# Nanobody design against a Streptomyces HEAT repeat protein

Target, a HEAT repeat domain-containing protein from Streptomyces: MFDRPLDPETARAVCDLGRDPDAGVRAEAAGVLGGEELGEPDRAVLLALLRDADPQVRHRAVRATARGSDRSPEVTEALAELLDTEEQDIRLSAAYGLALRDDPRTAEAYARVGPLGPEFAHDTRPEGLWRWRLRNEPNG

Starting nanobody, numbered sequentially: QVQLQESGGGLVQPGGSLRLSCAASGSIFSIYAMGWYRQPPGKQREWVATITSIGNTDYADSVKGRFAISRDNAKNTVYLQMNDLKPEDTAVYYCNANEFNAQSWGQGTQVTVSS

Computed backbone of the complex, before any changes:
């Protein structure tokens, strides 16, 4: 079962906020857009937010997108590209998003995320990756 | 690193019960899932049950309803309660801990179900 999409007028308004000069406003828009199954013009806004100059916007966008409803090749490719980013938290969200999409690149994502320190002790994203591994490596 | 110590294996009759224990020590912050695999005689090691750091459990179809996995956070110990044991449950049972990009394994404990 999946969420219903935003009506087109609301989606358009949120996309406008995704272009706001204030990073806080863009981050909130990214949180909303990432949760939705998007059409082409709206998806382009989300993809831009995943590459936003402001790190808070990028963090919010990837976290929402990873768990979001959009399963398009464009979004999946953007997540795969984020495995190369410098920030480990973004790499972990990208890996998690690939795992939820059952993307075979999840296998290499473990190495790209790297070892997780104690600051991740209560993070729920590693469980999603472990569940993917269990389905794909049943002998351990 | 993570060290795993298993206990509780043995010989039991069909229909009987056993409880396996696995104590984890060392760098336990990196563990996000613990569980059990088993290797029956002459077969590949197979997954049995897992419990995650947030308490979610999952089981192989062959043991659902008969086995229960649980955790004691204070002791960093995971348990496998095995009920209604059958001869096909005969195996070496291995405790397993999943760190993000590594796994740790116990030494194994023999479970034999024989009349």
């Amino acid at each position: 079962m999946f969420d219903r999409p935003l009506d087109p007028e609301t989606a358009r308004a949120v996309c406008d906020l995704g272009r706001d000069p204030d990073a806080g406003v863009r981050a909130e828009a990214a949180g909303v857009l990432g949760g939705e199954e998007l059409g082409e013009p709206d998806r382009a806004v989300l993809l831009a937010l995943l590459r936003d100059a402001d790190p808070q916007v990028r963090h919010r966008a990837v976290r929402a997108t990873a768990r979001g409803s959009d399963r398009s090749p464009e979004v999946t490719e953007a997540l795969a590209e984020l495995l190369d980013t410098e920030e480990q938290d973004i790499r972990l969200s990208a890996a998690y998003g690939l795992a939820l999409r059952d993307d075979p690149r999840t296998a290499e994502a473990y190495a790209r995320v790297g070892p997780l320190g104690p600051e991740f002790a209560h993070d729920t994203r590693p469980e999603g990756l472990w569940r993917w591994r269990l389905r794909n490596e049943p002998n351990g | 690193q993570v060290q795993l110590q298993e206990s509780g294996g043995g010989l039991v009759q069909p229909g009987g019960s056993l409880r396996l224990s696995c104590a984890a020590s060392g760098s336990i912050f990196s563990i996000y899932a613990m569980g059990w695999y088993r290797q029956p005689p002459g077969k590949q090691r197979e997954w049995v049950a897992t419990i995650t750091s947030i308490g979610n459990t999952d089981y192989a179809d062959s043991v659902k309803g008969r086995f229960a996995i649980s955790r004691d956070n204070a002791k960093n110990t995971v348990y496998l309660q095995m009920n209604d044991l059958k001869p096909e449950d005969t195996a070496v049972y291995y405790c397993n801990a999943n760190e993000f990009n590594a796994q740790s394994w116990g030494q194994g404990t023999q479970v034999t179900v024989s009349s």

All structures and outcomes here are computed, not measured, and real binding may differ.

## Round 1

What does I54N+N56G+D58S+F100W do to the starting nanobody?

Prediction: It impairs binding, and the model finds no reliable pose. The binder's N56 had hydrogen-bonded to target E127, and its D58 had formed a salt bridge with target R131. Glycine and serine cannot reproduce that pair, and tryptophan may crowd the largely hydrophobic target pocket around binder F100.

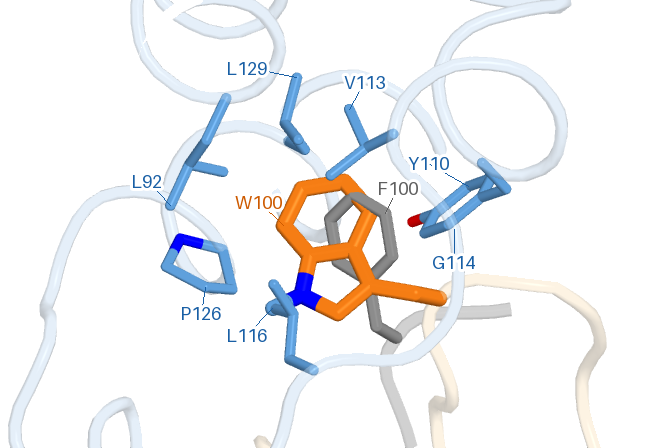
F100W beside target L92, Y110, V113, L116, P126 and L129, with the old side chain gray, the new one orange and the target blue. In every panel, a dashed line is a polar contact in that particular model; the text follows the consensus of the predictions, so the two can differ.

## Round 2

How does Y32D+T52L+N98T+N101D compare with the start?

Prediction: It scores below the start, with its placement uncertain. Binder Y32 had rested against target P126, and T52 against target E127. A charge beside proline and a greasy side chain beside glutamate are both plausible mismatches.

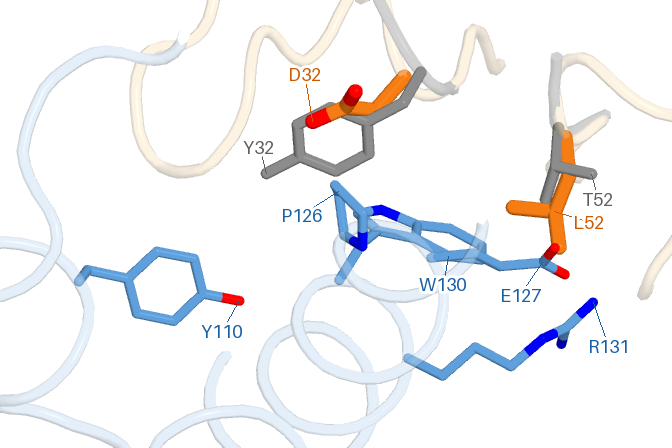
Y32D+T52L laid onto the earlier pose, near target P126, E127 and W130.

## Round 3

What happens with I54L+N98F?

Prediction: The pair improves binding and becomes the working design. In CDR3, N98 lay against target W130, whereas F98 also reaches target Y110 and R133. These aromatic and flat, charged neighbors probably suit a phenyl ring. In CDR2, L54 settles against target T124, which isoleucine only grazed.

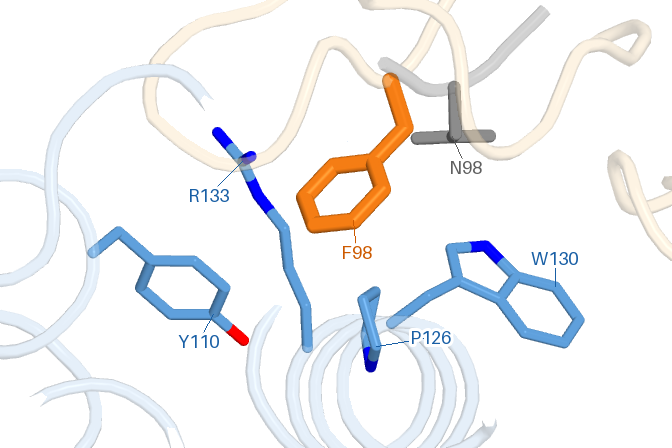
N98F among target Y110, P126, W130 and R133.

## Round 4

What follows from adding D58P+F98S?

Prediction: The variant is far inferior by the score and has no dependable pose. Serine gives up the ring that met target Y110, W130 and R133. Proline removes an acid near target R131 and may distort the binder's backbone.

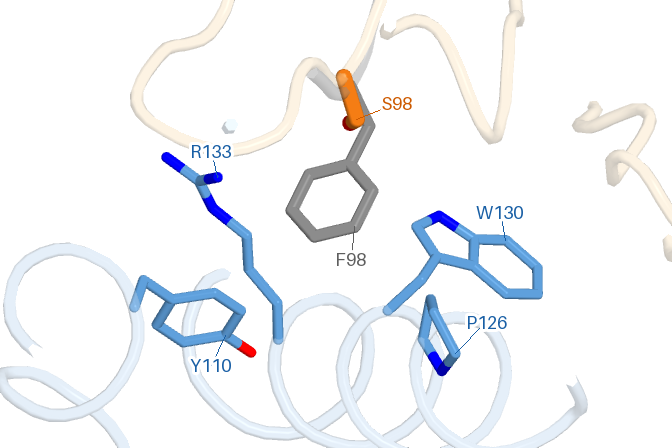
F98S laid onto the earlier pose, near target Y110, W130 and R133.

## Round 5

How does the working design respond to F98L+N101S?

Prediction: It binds worse. Leucine keeps target W130 but loses Y110 and R133, suggesting that hydrophobicity alone cannot replace the ring. S101 makes no lasting contact, where asparagine met target Y110, G114 and P115.

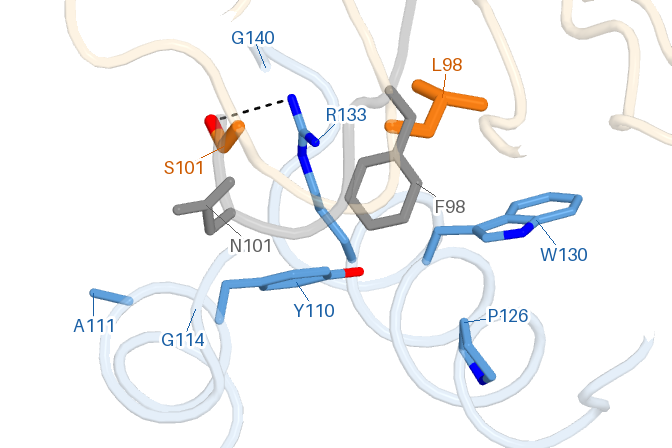
F98L+N101S near target Y110, G114, W130 and R133.

## Round 6

Is N101G+Q103Y favorable or unfavorable?

Prediction: The pair is computed to be unfavorable. Binder Y103 keeps glutamine's contact with target R133 and adds G140, but G101 only brushes the target. Binder F98 also loses target R133, and N56 fits less closely against target E127. These losses may outweigh the gain.

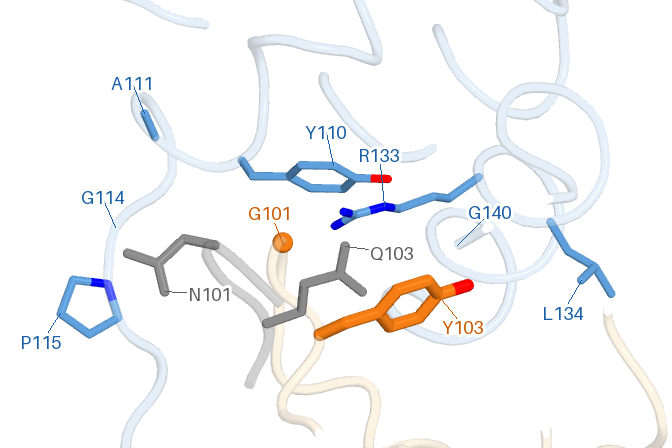
N101G+Q103Y near target Y110, G114, P115, R133 and G140.

## Round 7

Where does F98N+Q103N land?

Prediction: It lands far below the working design, without a trustworthy pose. Position 98 reverts to asparagine, and the side chain at 103 shortens. Both old residues touched target R133, so the pair may weaken the same patch twice.

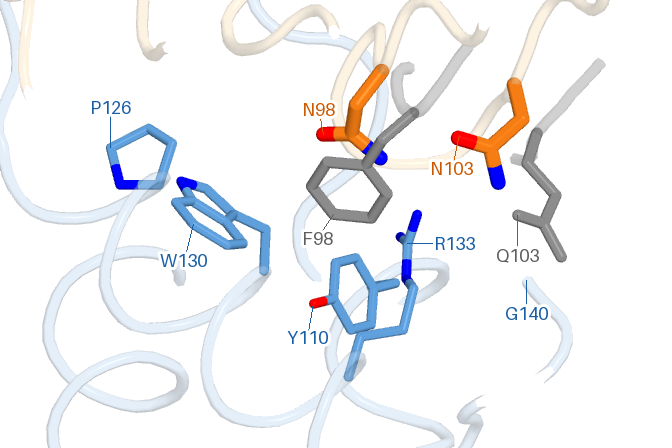
F98N+Q103N near target Y110, W130 and R133.

## Round 8

What is the effect of S53L+D58E?

Prediction: Binding is impaired. The longer E58 forms a salt bridge with target R131, which D58 only skims in the working design. However, L53 finds no stable partner where serine grazed target A121, and binder F98 loses target Y110. Gaining a salt bridge does not guarantee a better design.

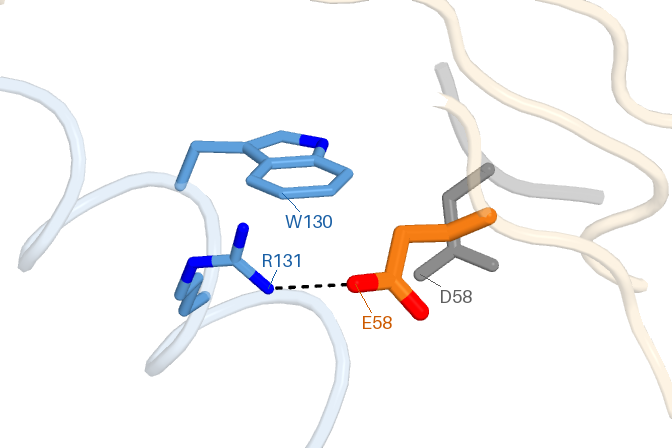
D58E beside target W130 and R131.

## Round 9

How does Y32F+N56S+T57I+N101D fare?

Prediction: It binds far better and is carried forward as the working design. Binder F32 keeps target L116 and P126 and adds F120, a nonpolar patch that may prefer a ring without a hydroxyl. S56 preserves the hydrogen bond to target E127. D101 stays against target G114 and P115 but leaves Y110, while position 57 has no consistent contact before or after.

Binder R45 also gains a backbone hydrogen bond to target N139. No single mutation can be credited. N101D also appeared in round 2, with different partners and the opposite outcome.

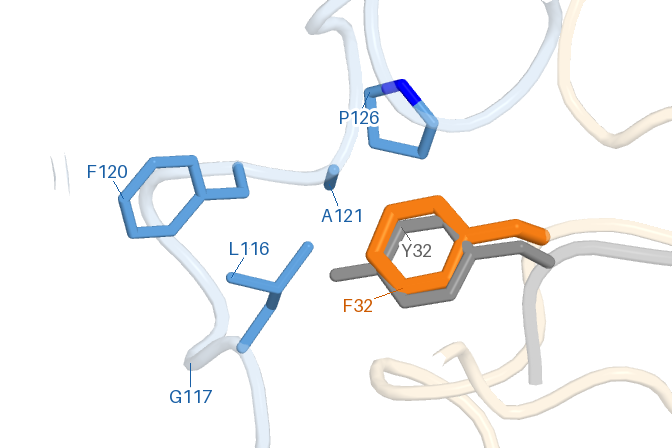
Y32F beside target L116, F120 and P126.

## Round 10

What does F98W+F100K do to the new working design?

Prediction: The pair is strongly unfavorable, and no convincing pose emerges. Binder F100 sat among target L92, Y110, V113, L116, P126 and L129, where burying lysine's charge is likely costly. Tryptophan may also be too large for the space at 98.

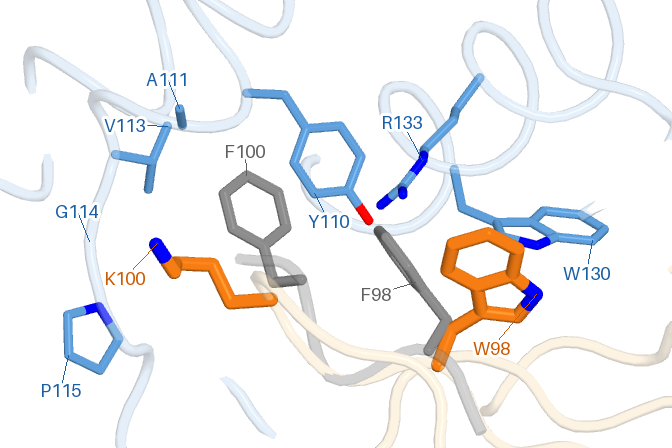
F98W+F100K near target Y110, V113, W130 and R133.

## Round 11

And what of A33L+F100L?

Prediction: This scores far below the working design, with the pose unresolved. Leucine is hydrophobic but may underfill the pocket that held binder F100. At 33, it may crowd target W130, which alanine already touched.

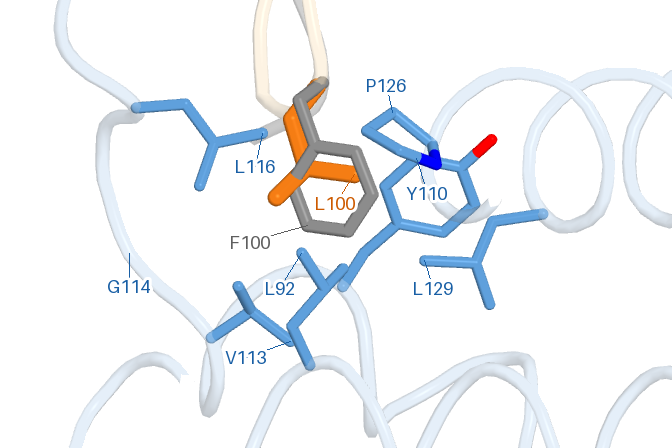
F100L among target L92, Y110, V113, L116, P126 and L129.

## Round 12

How does F32L+S53A+L54I+N96K compare?

Prediction: It binds much worse and cannot be placed with confidence. The binder loses the ring that met target L116, F120 and P126, and the leucine that lay along target H122, T124 and E127. K96 adds a long, charged side chain near target W130. Any of these could contribute.

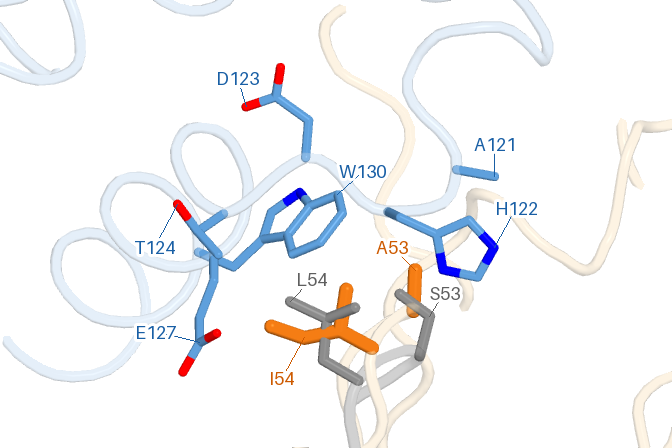
L54I+S53A near target A121, H122, T124 and E127.

## Round 13

What comes of F32T+T50E+T52E+D101W?

Prediction: Binding is greatly impaired, and the model settles on no clear arrangement. The binder's T50 and T52 touched target W130 and E127 respectively, so one new acid may abut a ring while the other repels a like charge. T32 gives up aromatic contact, and W101 adds bulk by target G114 and P115.

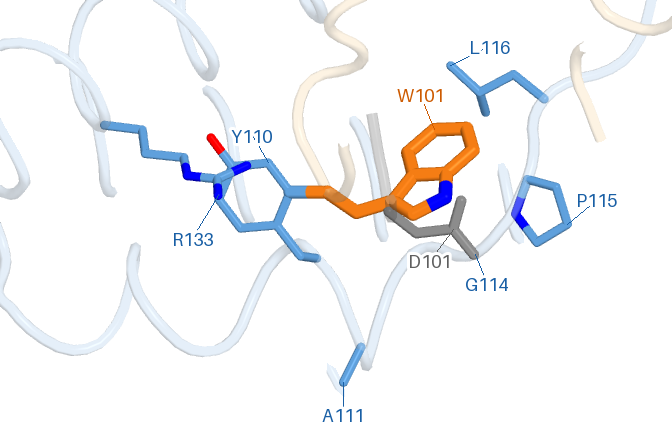
D101W near target Y110, G114, P115 and R133.

## Round 14

Does T52S+S56T+F98A+D101N score above or below the working design?

Prediction: It scores far below. Binder S52 gains a hydrogen bond to target E127, T56 keeps one, and S53 and F100 form new ones with target A121 and Y110. Yet A98 retains only target W130, and N101 makes just glancing contacts. The binder's F29 loses target P118, its F100 loses target L92, and its R45 loses the backbone bond to target N139. The extra hydrogen bonds apparently cannot make up for the lost packing.

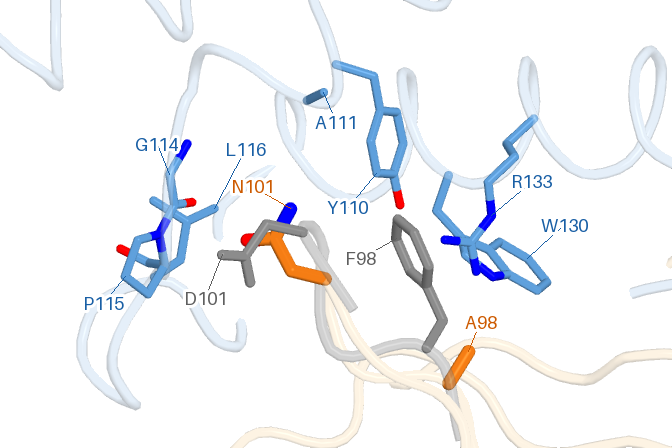
D101N+F98A near target Y110, G114, P115, W130 and R133.

## Round 15

How does L54W+D58M+N96I+F98W turn out?

Prediction: It is far inferior by the score, and its pose is in doubt. Methionine cannot keep the salt bridge that binder D58 makes with target R131 in the working design. Tryptophans at 54 and 98 may overfill sites that suit leucine and phenylalanine.

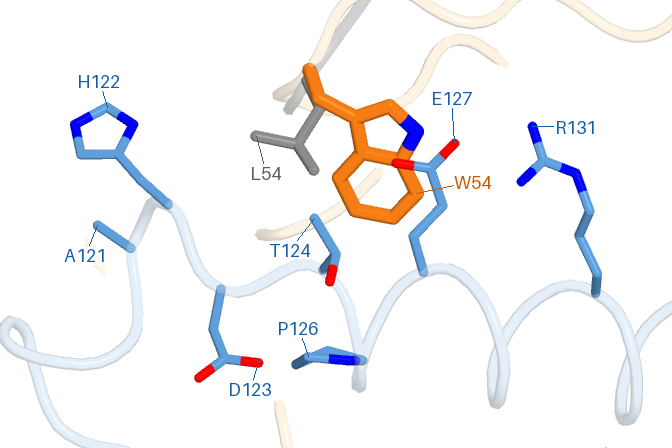
L54W laid onto the earlier pose, near target H122, T124 and E127.

## Round 16

What does F98V+D101V bring?

Prediction: The pair binds much worse. Binder V101 touches target Y110, A111 and G114, leaving P115, while V98 holds only target W130. As in round 14, binder S53 and F100 gain hydrogen bonds, while F29 loses target P118 and R45 loses its backbone bond to target N139. The shared pattern suggests that a small residue at 98 lets the binder shift.

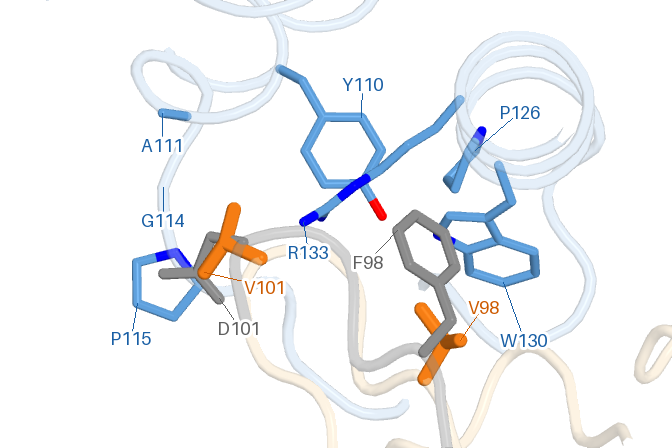
D101V+F98V near target Y110, A111, G114, W130 and R133.

## The final design

The best design comes from round 9 and carries Y32F+I54L+N56S+T57I+N98F+N101D. It has a confidently modelled interface and is predicted to bind far better than the start.

Final sequence: QVQLQESGGGLVQPGGSLRLSCAASGSIFSIFAMGWYRQPPGKQREWVATITSLGSIDYADSVKGRFAISRDNAKNTVYLQMNDLKPEDTAVYYCNAFEFDAQSWGQGTQVTVSS

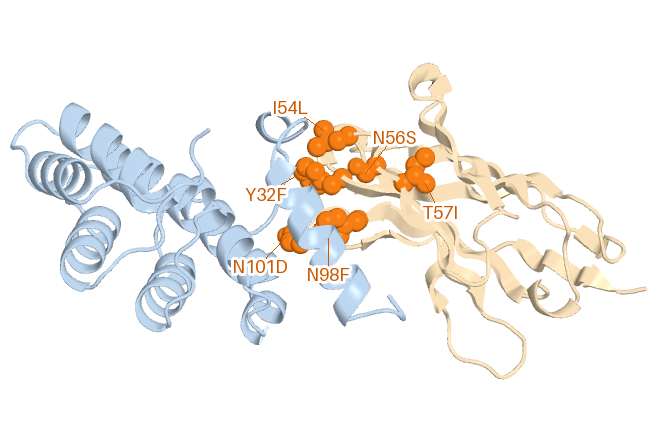
The final complex, with the target pale blue, the binder pale orange and side chains that differ from the start as orange spheres.

## What this target wants

The predictions favor three phenylalanines on the binder: F100 in the pocket lined by target L92, Y110, V113, L116, P126 and L129; F98 against target Y110, W130 and R133; and F32 on target L116, F120 and P126. Every variant replacing one of them fares worse, though always alongside other mutations.

Around this core, the favored binder has leucine at 54 against target T124, a small hydrogen-bond donor at 56 for target E127, and aspartate at 58 for target R131. Compact residues at 33, 50 and 52 fit beside target W130 and E127, and D101 rests on target G114 and P115. Binder F29 covers target P118, while framework Y37, R45, W47 and W105 hold target L134, N139 and G140.

The predictions argue against shrinking or enlarging the rings at 98 and 100, putting charge in the hydrophobic pocket, placing an acid against target E127, or trading aromatic packing for extra polar contacts.